User: The target is a bacterial DUF3037 domain-containing protein, and the binder is an 87-residue minibinder.

Target: MTQRAAASRSISYDFAVLRIVPHVYVGAFVPVGVIVHARTEEFIAMRAVEDAAALRERVSGIDHELLGRYLRACRAVAEGEPSAGPVALAPPSERFHWLTAPRSDVIQSSPIHAGLCDDPRKALDELYDRFVAIG

Starting design: GRVTEEELRRYIKSEEFRELARRAARKYGKIENPYIEEKIVDKIISALESILKYIVAAAHRYNNSEEEIKDRLYEFTVRYVKKEASQ

How does the binder sit?

Advisor: Its third and fourth helices lie against the target's largely helical stretch from Pro82 to Trp98. Binder Ala47 and Ile51 meet target Pro86, and binder Tyr54 rests on target Trp98. Nearby, the binder reaches a polar patch formed by the target's Asp14, His37 and Arg39. All structures and outcomes here are computed predictions, not laboratory measurements.

User: Binder Tyr62 hydrogen-bonds to target Asp14 and His37 and lies against Arg39, Ser93 and His97. Is p.Tyr62Phe predicted to bind less well than the starting design?

Advisor: Yes, far less well, with no dependable binding pose. Phenylalanine lacks only the hydroxyl, so that group's hydrogen bonding probably anchors the ring.

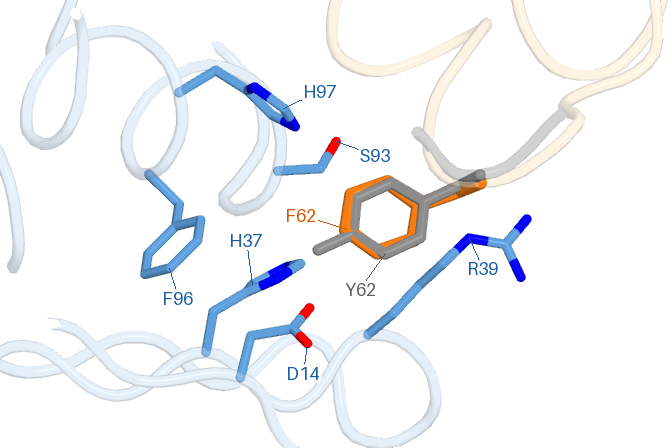
The p.Tyr62Phe site with target Asp14, His37, Arg39 and His97, showing the old side chain in gray, the new in orange and target residues in blue. Throughout, dashed lines are the polar contacts of just the one model drawn; the discussion ignores those that don't recur across predictions.

User: Binder Tyr80, in helix 4, touches target Leu89. With p.Tyr80Ile, would predicted binding suffer?

Advisor: Yes, severely, and the binder's placement becomes uncertain. Isoleucine is hydrophobic too, so the ring's shape or reach may matter, though this contact hardly explains so large a loss.

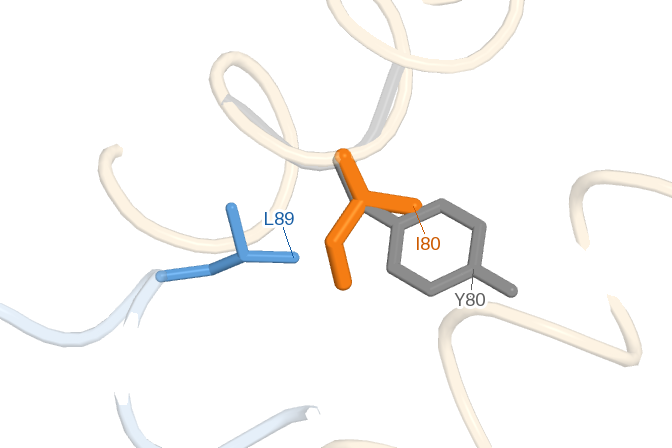
Target Leu89 beside p.Tyr80Ile, overlaid on the earlier pose.

User: Binder Glu68 forms a salt bridge with target Arg39. How would p.Tyr62Phe+p.Glu68Ser fare, changing it along with the tyrosine beside target Asp14?

Advisor: Likely far worse, with no convincing predicted complex. The phenylalanine does that alone, so the serine's effect is hidden.

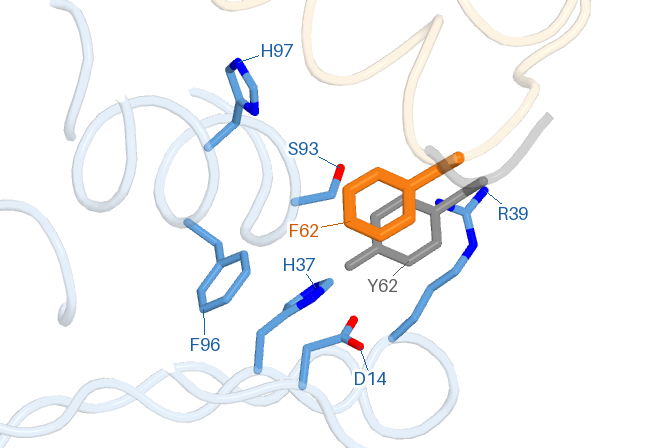
The p.Tyr62Phe site near target Asp14, His37 and Arg39.

User: Binder Glu75, in helix 4, rests on target Pro91. Is p.Glu75Val a tighter or looser binder?

Advisor: Tighter, the prediction says. Valine keeps that contact, and a nonpolar side chain plausibly suits the proline ring better than a carboxylate, which is costly to shield from water. This candidate becomes the parent sequence, the best so far and the base for further mutations.

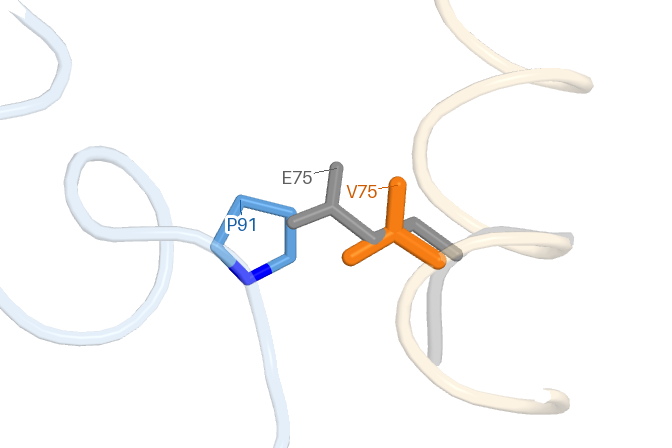
The p.Glu75Val site against target Pro91.

User: Binder Lys83 touches target Pro82 and Leu89. Verdict on p.Lys83Leu?

Advisor: Neutral in the prediction. Leucine meets the same residues, perhaps just replacing the lysine's hydrocarbon stem. The parent sequence keeps Lys83.

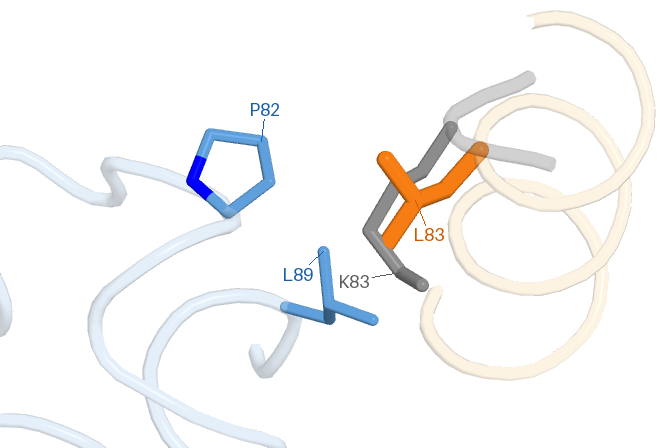
The p.Lys83Leu site with target Pro82 and Leu89.

User: Binder Phe76 covers target Pro86, Leu89 and Ala90, while binder Glu68 pairs with target Arg39. Does p.Glu68Arg+p.Phe76Leu bind less well than the parent sequence?

Advisor: Yes, it is predicted to be far weaker, without a settled pose. Arginine would face a like charge, and leucine would cover less of the nonpolar patch. Either could be responsible.

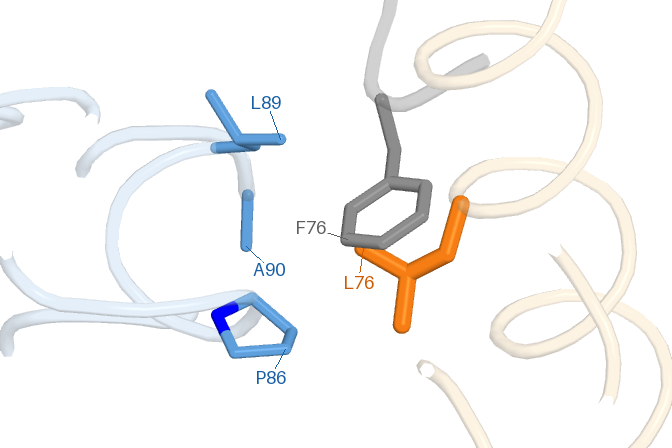
The p.Phe76Leu site with target Pro86, Leu89 and Ala90.

User: Binder Ala58 sits against target Ser93, Glu94 and His97, a helical turn from binder Tyr62 and its bond to target Asp14. Would p.Ala58Leu+p.Tyr62Leu hurt binding?

Advisor: Yes, predicted binding drops sharply and no reliable arrangement emerges. Leucine may crowd the alanine's space, but losing the tyrosine hydroxyl could suffice.

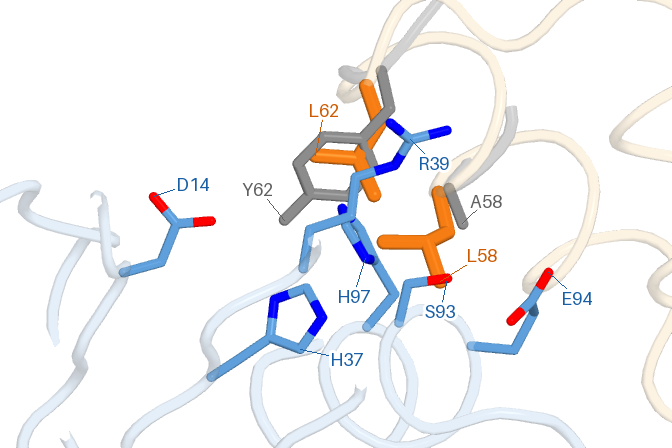
Target Asp14, His37, Glu94 and His97 around p.Ala58Leu+p.Tyr62Leu, overlaid on the earlier pose.

User: Binder Tyr54 lies on target Trp98. Binder Arg72 touches target Pro91, hydrogen-bonds to Ser93 and forms a salt bridge with Glu94, close to the like-charged Arg39. How would p.Tyr54His+p.Arg72Asn fare?

Advisor: Likely much worse than the parent sequence, with its predicted position unresolved. Both replacements are smaller and might leave gaps, but their effects cannot be separated.

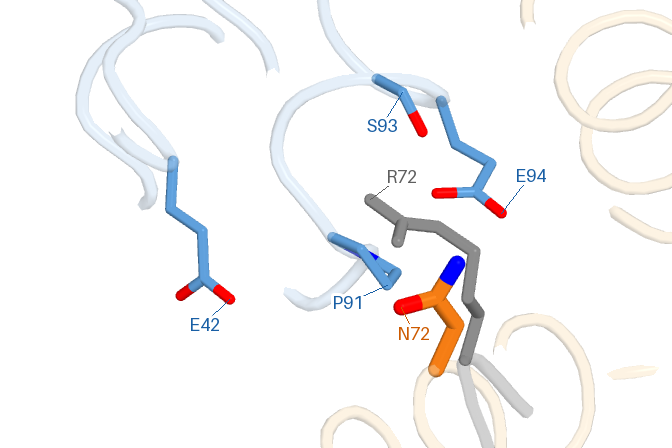
The p.Arg72Asn site near target Pro91, Ser93 and Glu94.

User: Is p.Tyr62Asp+p.Phe76Ile tighter or looser? It replaces the binder's rings beside target Asp14 and Leu89.

Advisor: Far looser by prediction, and it fails to dock convincingly. Aspartate would bring negative charge toward target Asp14, and isoleucine offers less surface than phenylalanine. Neither is tested alone.

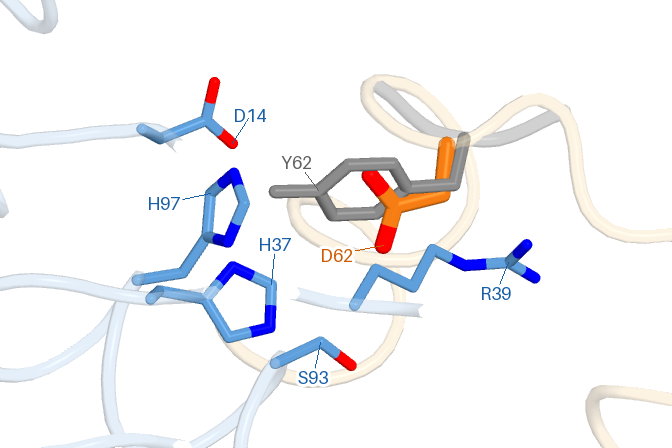
Target Asp14, His37 and Arg39 around p.Tyr62Asp, overlaid on the earlier pose.

User: Binder Arg61, in helix 3, forms a salt bridge with target Asp14 and leans on His97. Verdict on p.Arg61Tyr?

Advisor: Neutral for predicted binding. Tyrosine hydrogen-bonds to target Asp14 and touches both it and His97, although binder Ala57 and Tyr62 lose contact with that histidine. A neutral donor can apparently stand in for the charge. The parent sequence retains Arg61.

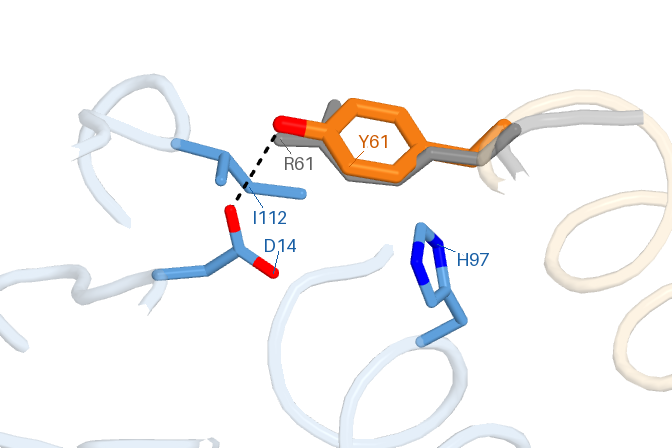
The p.Arg61Tyr site with target Asp14, His97 and Ile112.

User: Back at binder Tyr62, which bonds to target Asp14 and His37, does p.Tyr62Gln bind less well?

Advisor: Yes, far less well in the prediction, which offers no trustworthy pose. Glutamine can hydrogen-bond but is shorter and more flexible. Given the phenylalanine result, this site seems to need ring and hydroxyl together.

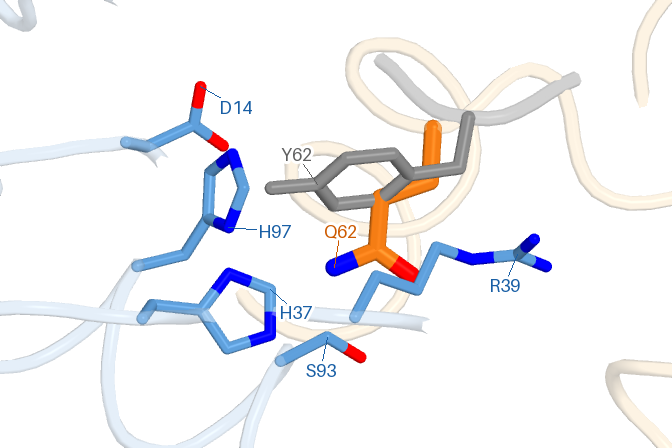
Target Asp14, His37 and His97 around p.Tyr62Gln, overlaid on the earlier pose.

User: If p.Arg61His replaced the binder arginine that meets target Asp14 and His97, would binding suffer?

Advisor: Yes, the predicted loss is large. Histidine still touches target His97 but no longer engages Asp14, and binder Tyr62 also loses its His97 contact. Since tyrosine is tolerated here, reaching the aspartate probably matters more than charge.

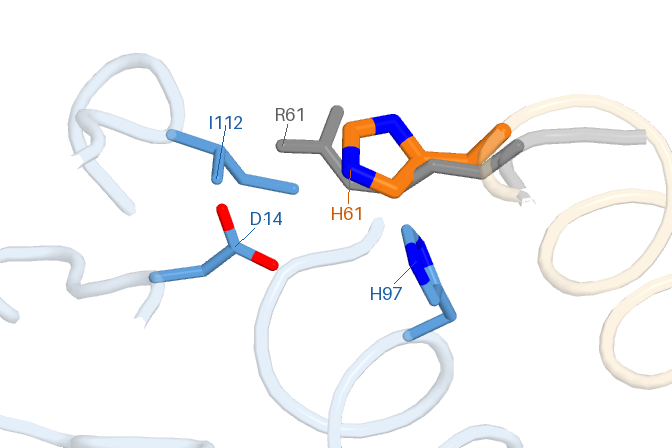
The p.Arg61His site with target Asp14, His97 and Ile112.

User: Binder Arg79, in helix 4, hydrogen-bonds to the backbone of target Gly80, Ala88 and Leu89 and lies against that leucine, near the like-charged Arg95. How would p.Arg79Val fare?

Advisor: Likely far worse, with the modelled binding mode in doubt. Valine's side chain cannot donate hydrogen bonds to backbone carbonyls, and those bonds presumably outweigh any repulsion from target Arg95.

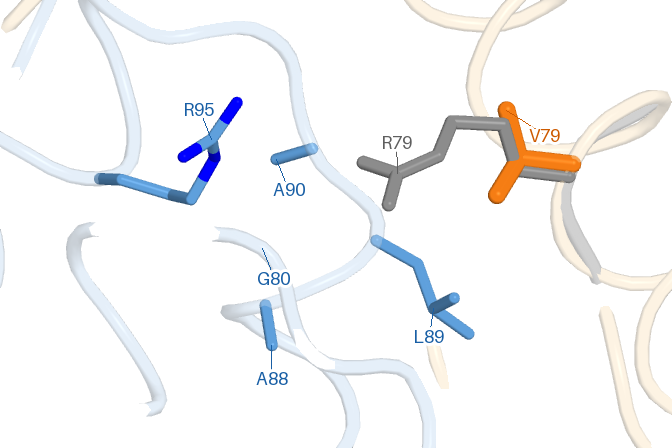
Target Gly80, Ala88, Leu89 and Arg95 around p.Arg79Val, overlaid on the earlier pose.

User: Is p.Arg72Lys tighter or looser, given the binder arginine's contacts with target Pro91, Ser93 and Glu94?

Advisor: Much looser, as computed. Lysine preserves those contacts, salt bridge included, yet binder Asn64 and Glu68 lose their bonds to target Arg39. The cost may lie in disturbing that neighboring network, so conserving charge is no guarantee.

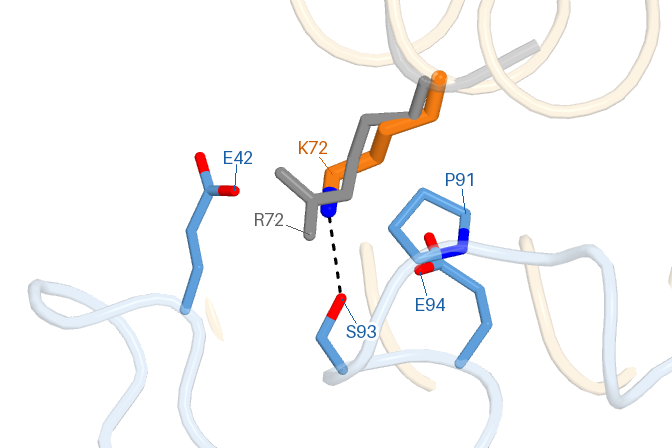
The p.Arg72Lys site near target Pro91, Ser93 and Glu94.

User: Binder Ile55 and Arg72 both touch target Glu94. Verdict on p.Ile55Val+p.Arg72Gly?

Advisor: Strongly detrimental in the prediction, leaving no clear pose. Both mutations trim the surface meeting that glutamate, and glycine may also loosen helix 4. Their separate shares are unknown.

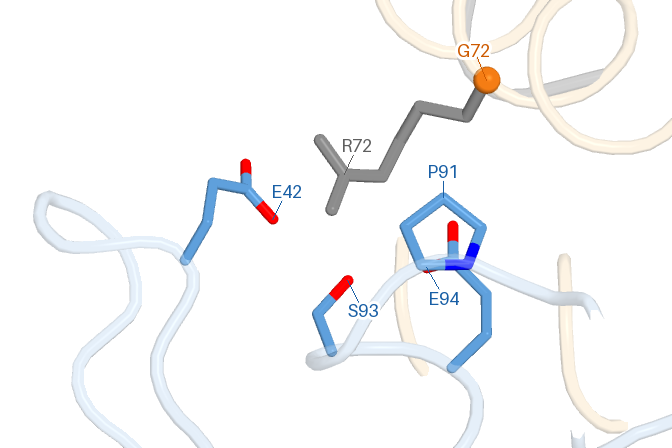
Target Pro91, Ser93 and Glu94 around p.Arg72Gly, overlaid on the earlier pose.

User: Binder Asn64, in a loop, hydrogen-bonds to target Arg39, and binder Tyr80 touches target Leu89. Does p.Asn64Thr+p.Tyr80Arg bind less well?

Advisor: Yes, predicted binding is far poorer and the docking unreliable. Threonine may miss target Arg39, while arginine puts a charge beside a leucine. Isoleucine at binder position 80 also fares badly, so the loop mutation need not be the cause.

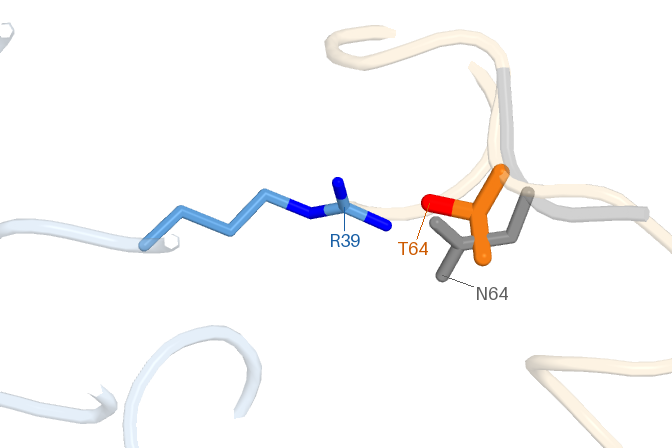
Target Arg39 beside p.Asn64Thr, overlaid on the earlier pose.

User: With binder Ile55 on target Glu94 and binder Glu68 paired with target Arg39, would p.Ile55Arg+p.Glu68Asp weaken binding?

Advisor: Yes, greatly, according to the prediction. The new arginine gains a salt bridge to target Glu94, but the shorter aspartate only grazes Arg39. Binder Arg72 loses its bonds to target Ser93 and Glu94, and binder Ala58 leaves target His97. The new charge pair may displace an existing one, though either mutation could drive the loss.

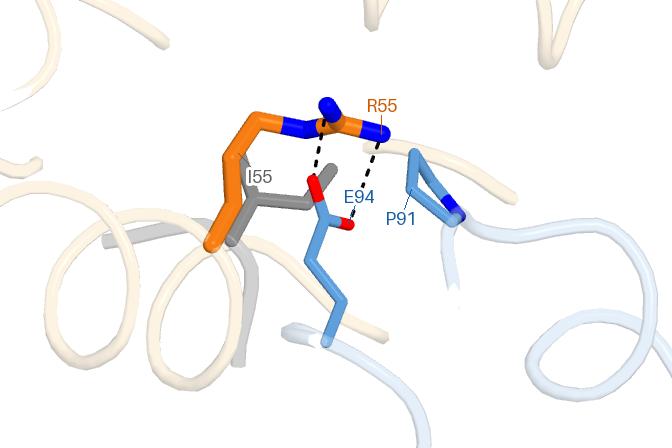
The p.Ile55Arg site with target Pro91 and Glu94.

User: How would p.Glu68Tyr alone fare, replacing the binder's salt-bridge partner for target Arg39?

Advisor: Likely far worse, with no firm predicted placement. Every candidate that changes this glutamate does poorly, and this one isolates the position. The likely cause is the lost charge pair, perhaps compounded by tyrosine's bulk.

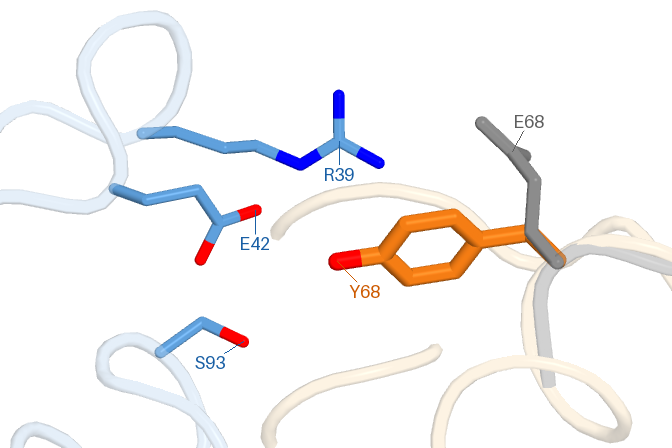
Target Arg39, Glu42 and Ser93 around p.Glu68Tyr, overlaid on the earlier pose.

User: Binder Arg72 meets target Pro91, Ser93 and Glu94, and binder Lys83 meets target Pro82 and Leu89. Is p.Arg72His+p.Lys83Tyr tighter or looser?

Advisor: Predicted to be tighter, and both mutations are kept. Histidine touches target Pro91 and hydrogen-bonds to Glu94, giving up the salt bridge and the Ser93 bond. Tyrosine rests on target Pro82 and Ser83, leaving Leu89. A mostly neutral histidine may ease repulsion from target Arg39, which keeps its binder partners, and the tyrosine ring may suit the proline. Neither mutation can be credited alone.

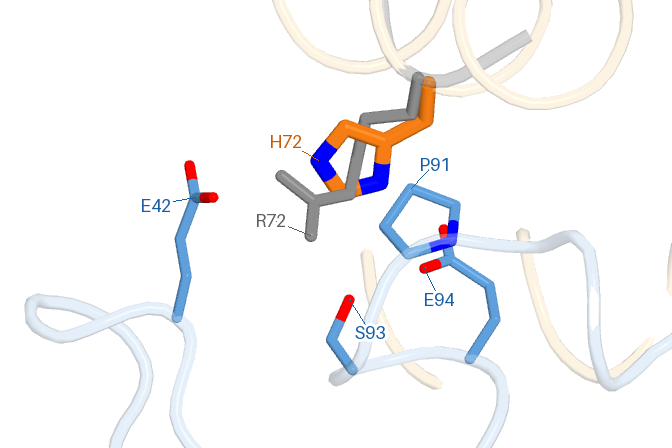
The p.Arg72His site near target Pro91, Ser93 and Glu94.

User: Which design is best overall?

Advisor: The one carrying p.Arg72His+p.Glu75Val+p.Lys83Tyr. It has a confidently modelled interface and is predicted to bind far better than the starting design.

Final design: GRVTEEELRRYIKSEEFRELARRAARKYGKIENPYIEEKIVDKIISALESILKYIVAAAHRYNNSEEEIKDHLYVFTVRYVKYEASQ

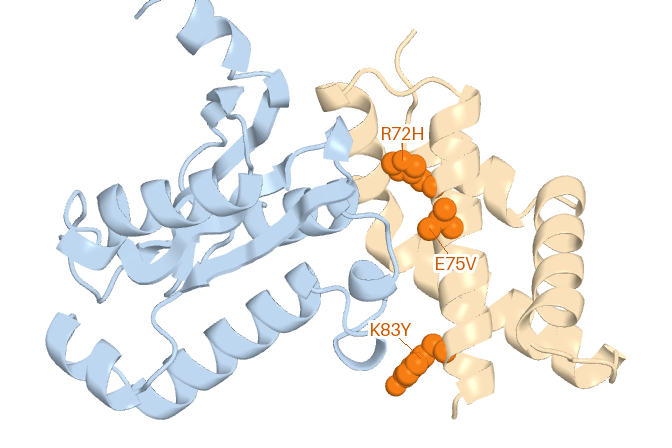
The whole final complex, with the target pale blue, the binder pale orange and side chains that differ from the start as orange spheres.

User: What does this target want from a binder?

Advisor: At the target's polar patch, the predictions favor precise reach. The binder does best with Tyr62 bonding to target Asp14 and His37, Glu68 pairing with target Arg39, and a long donor at position 61, arginine or tyrosine, reaching target Asp14.

Along helix 4, they favor binder Arg79 for the target backbone, Tyr80 against target Leu89, and nonpolar Val75 on target Pro91. Binder His72 and Tyr83 are favored as a pair. Keeping binder Tyr54, Ile55, Ala58, Asn64 and Phe76 is prudent, though they are only ever changed alongside other residues.

The predictions argue against replacing binder Tyr62, Glu68 or Tyr80, shortening the donors at 61 and 79, and making swaps, such as lysine at 72, that keep local contacts while disturbing the bonds to target Arg39.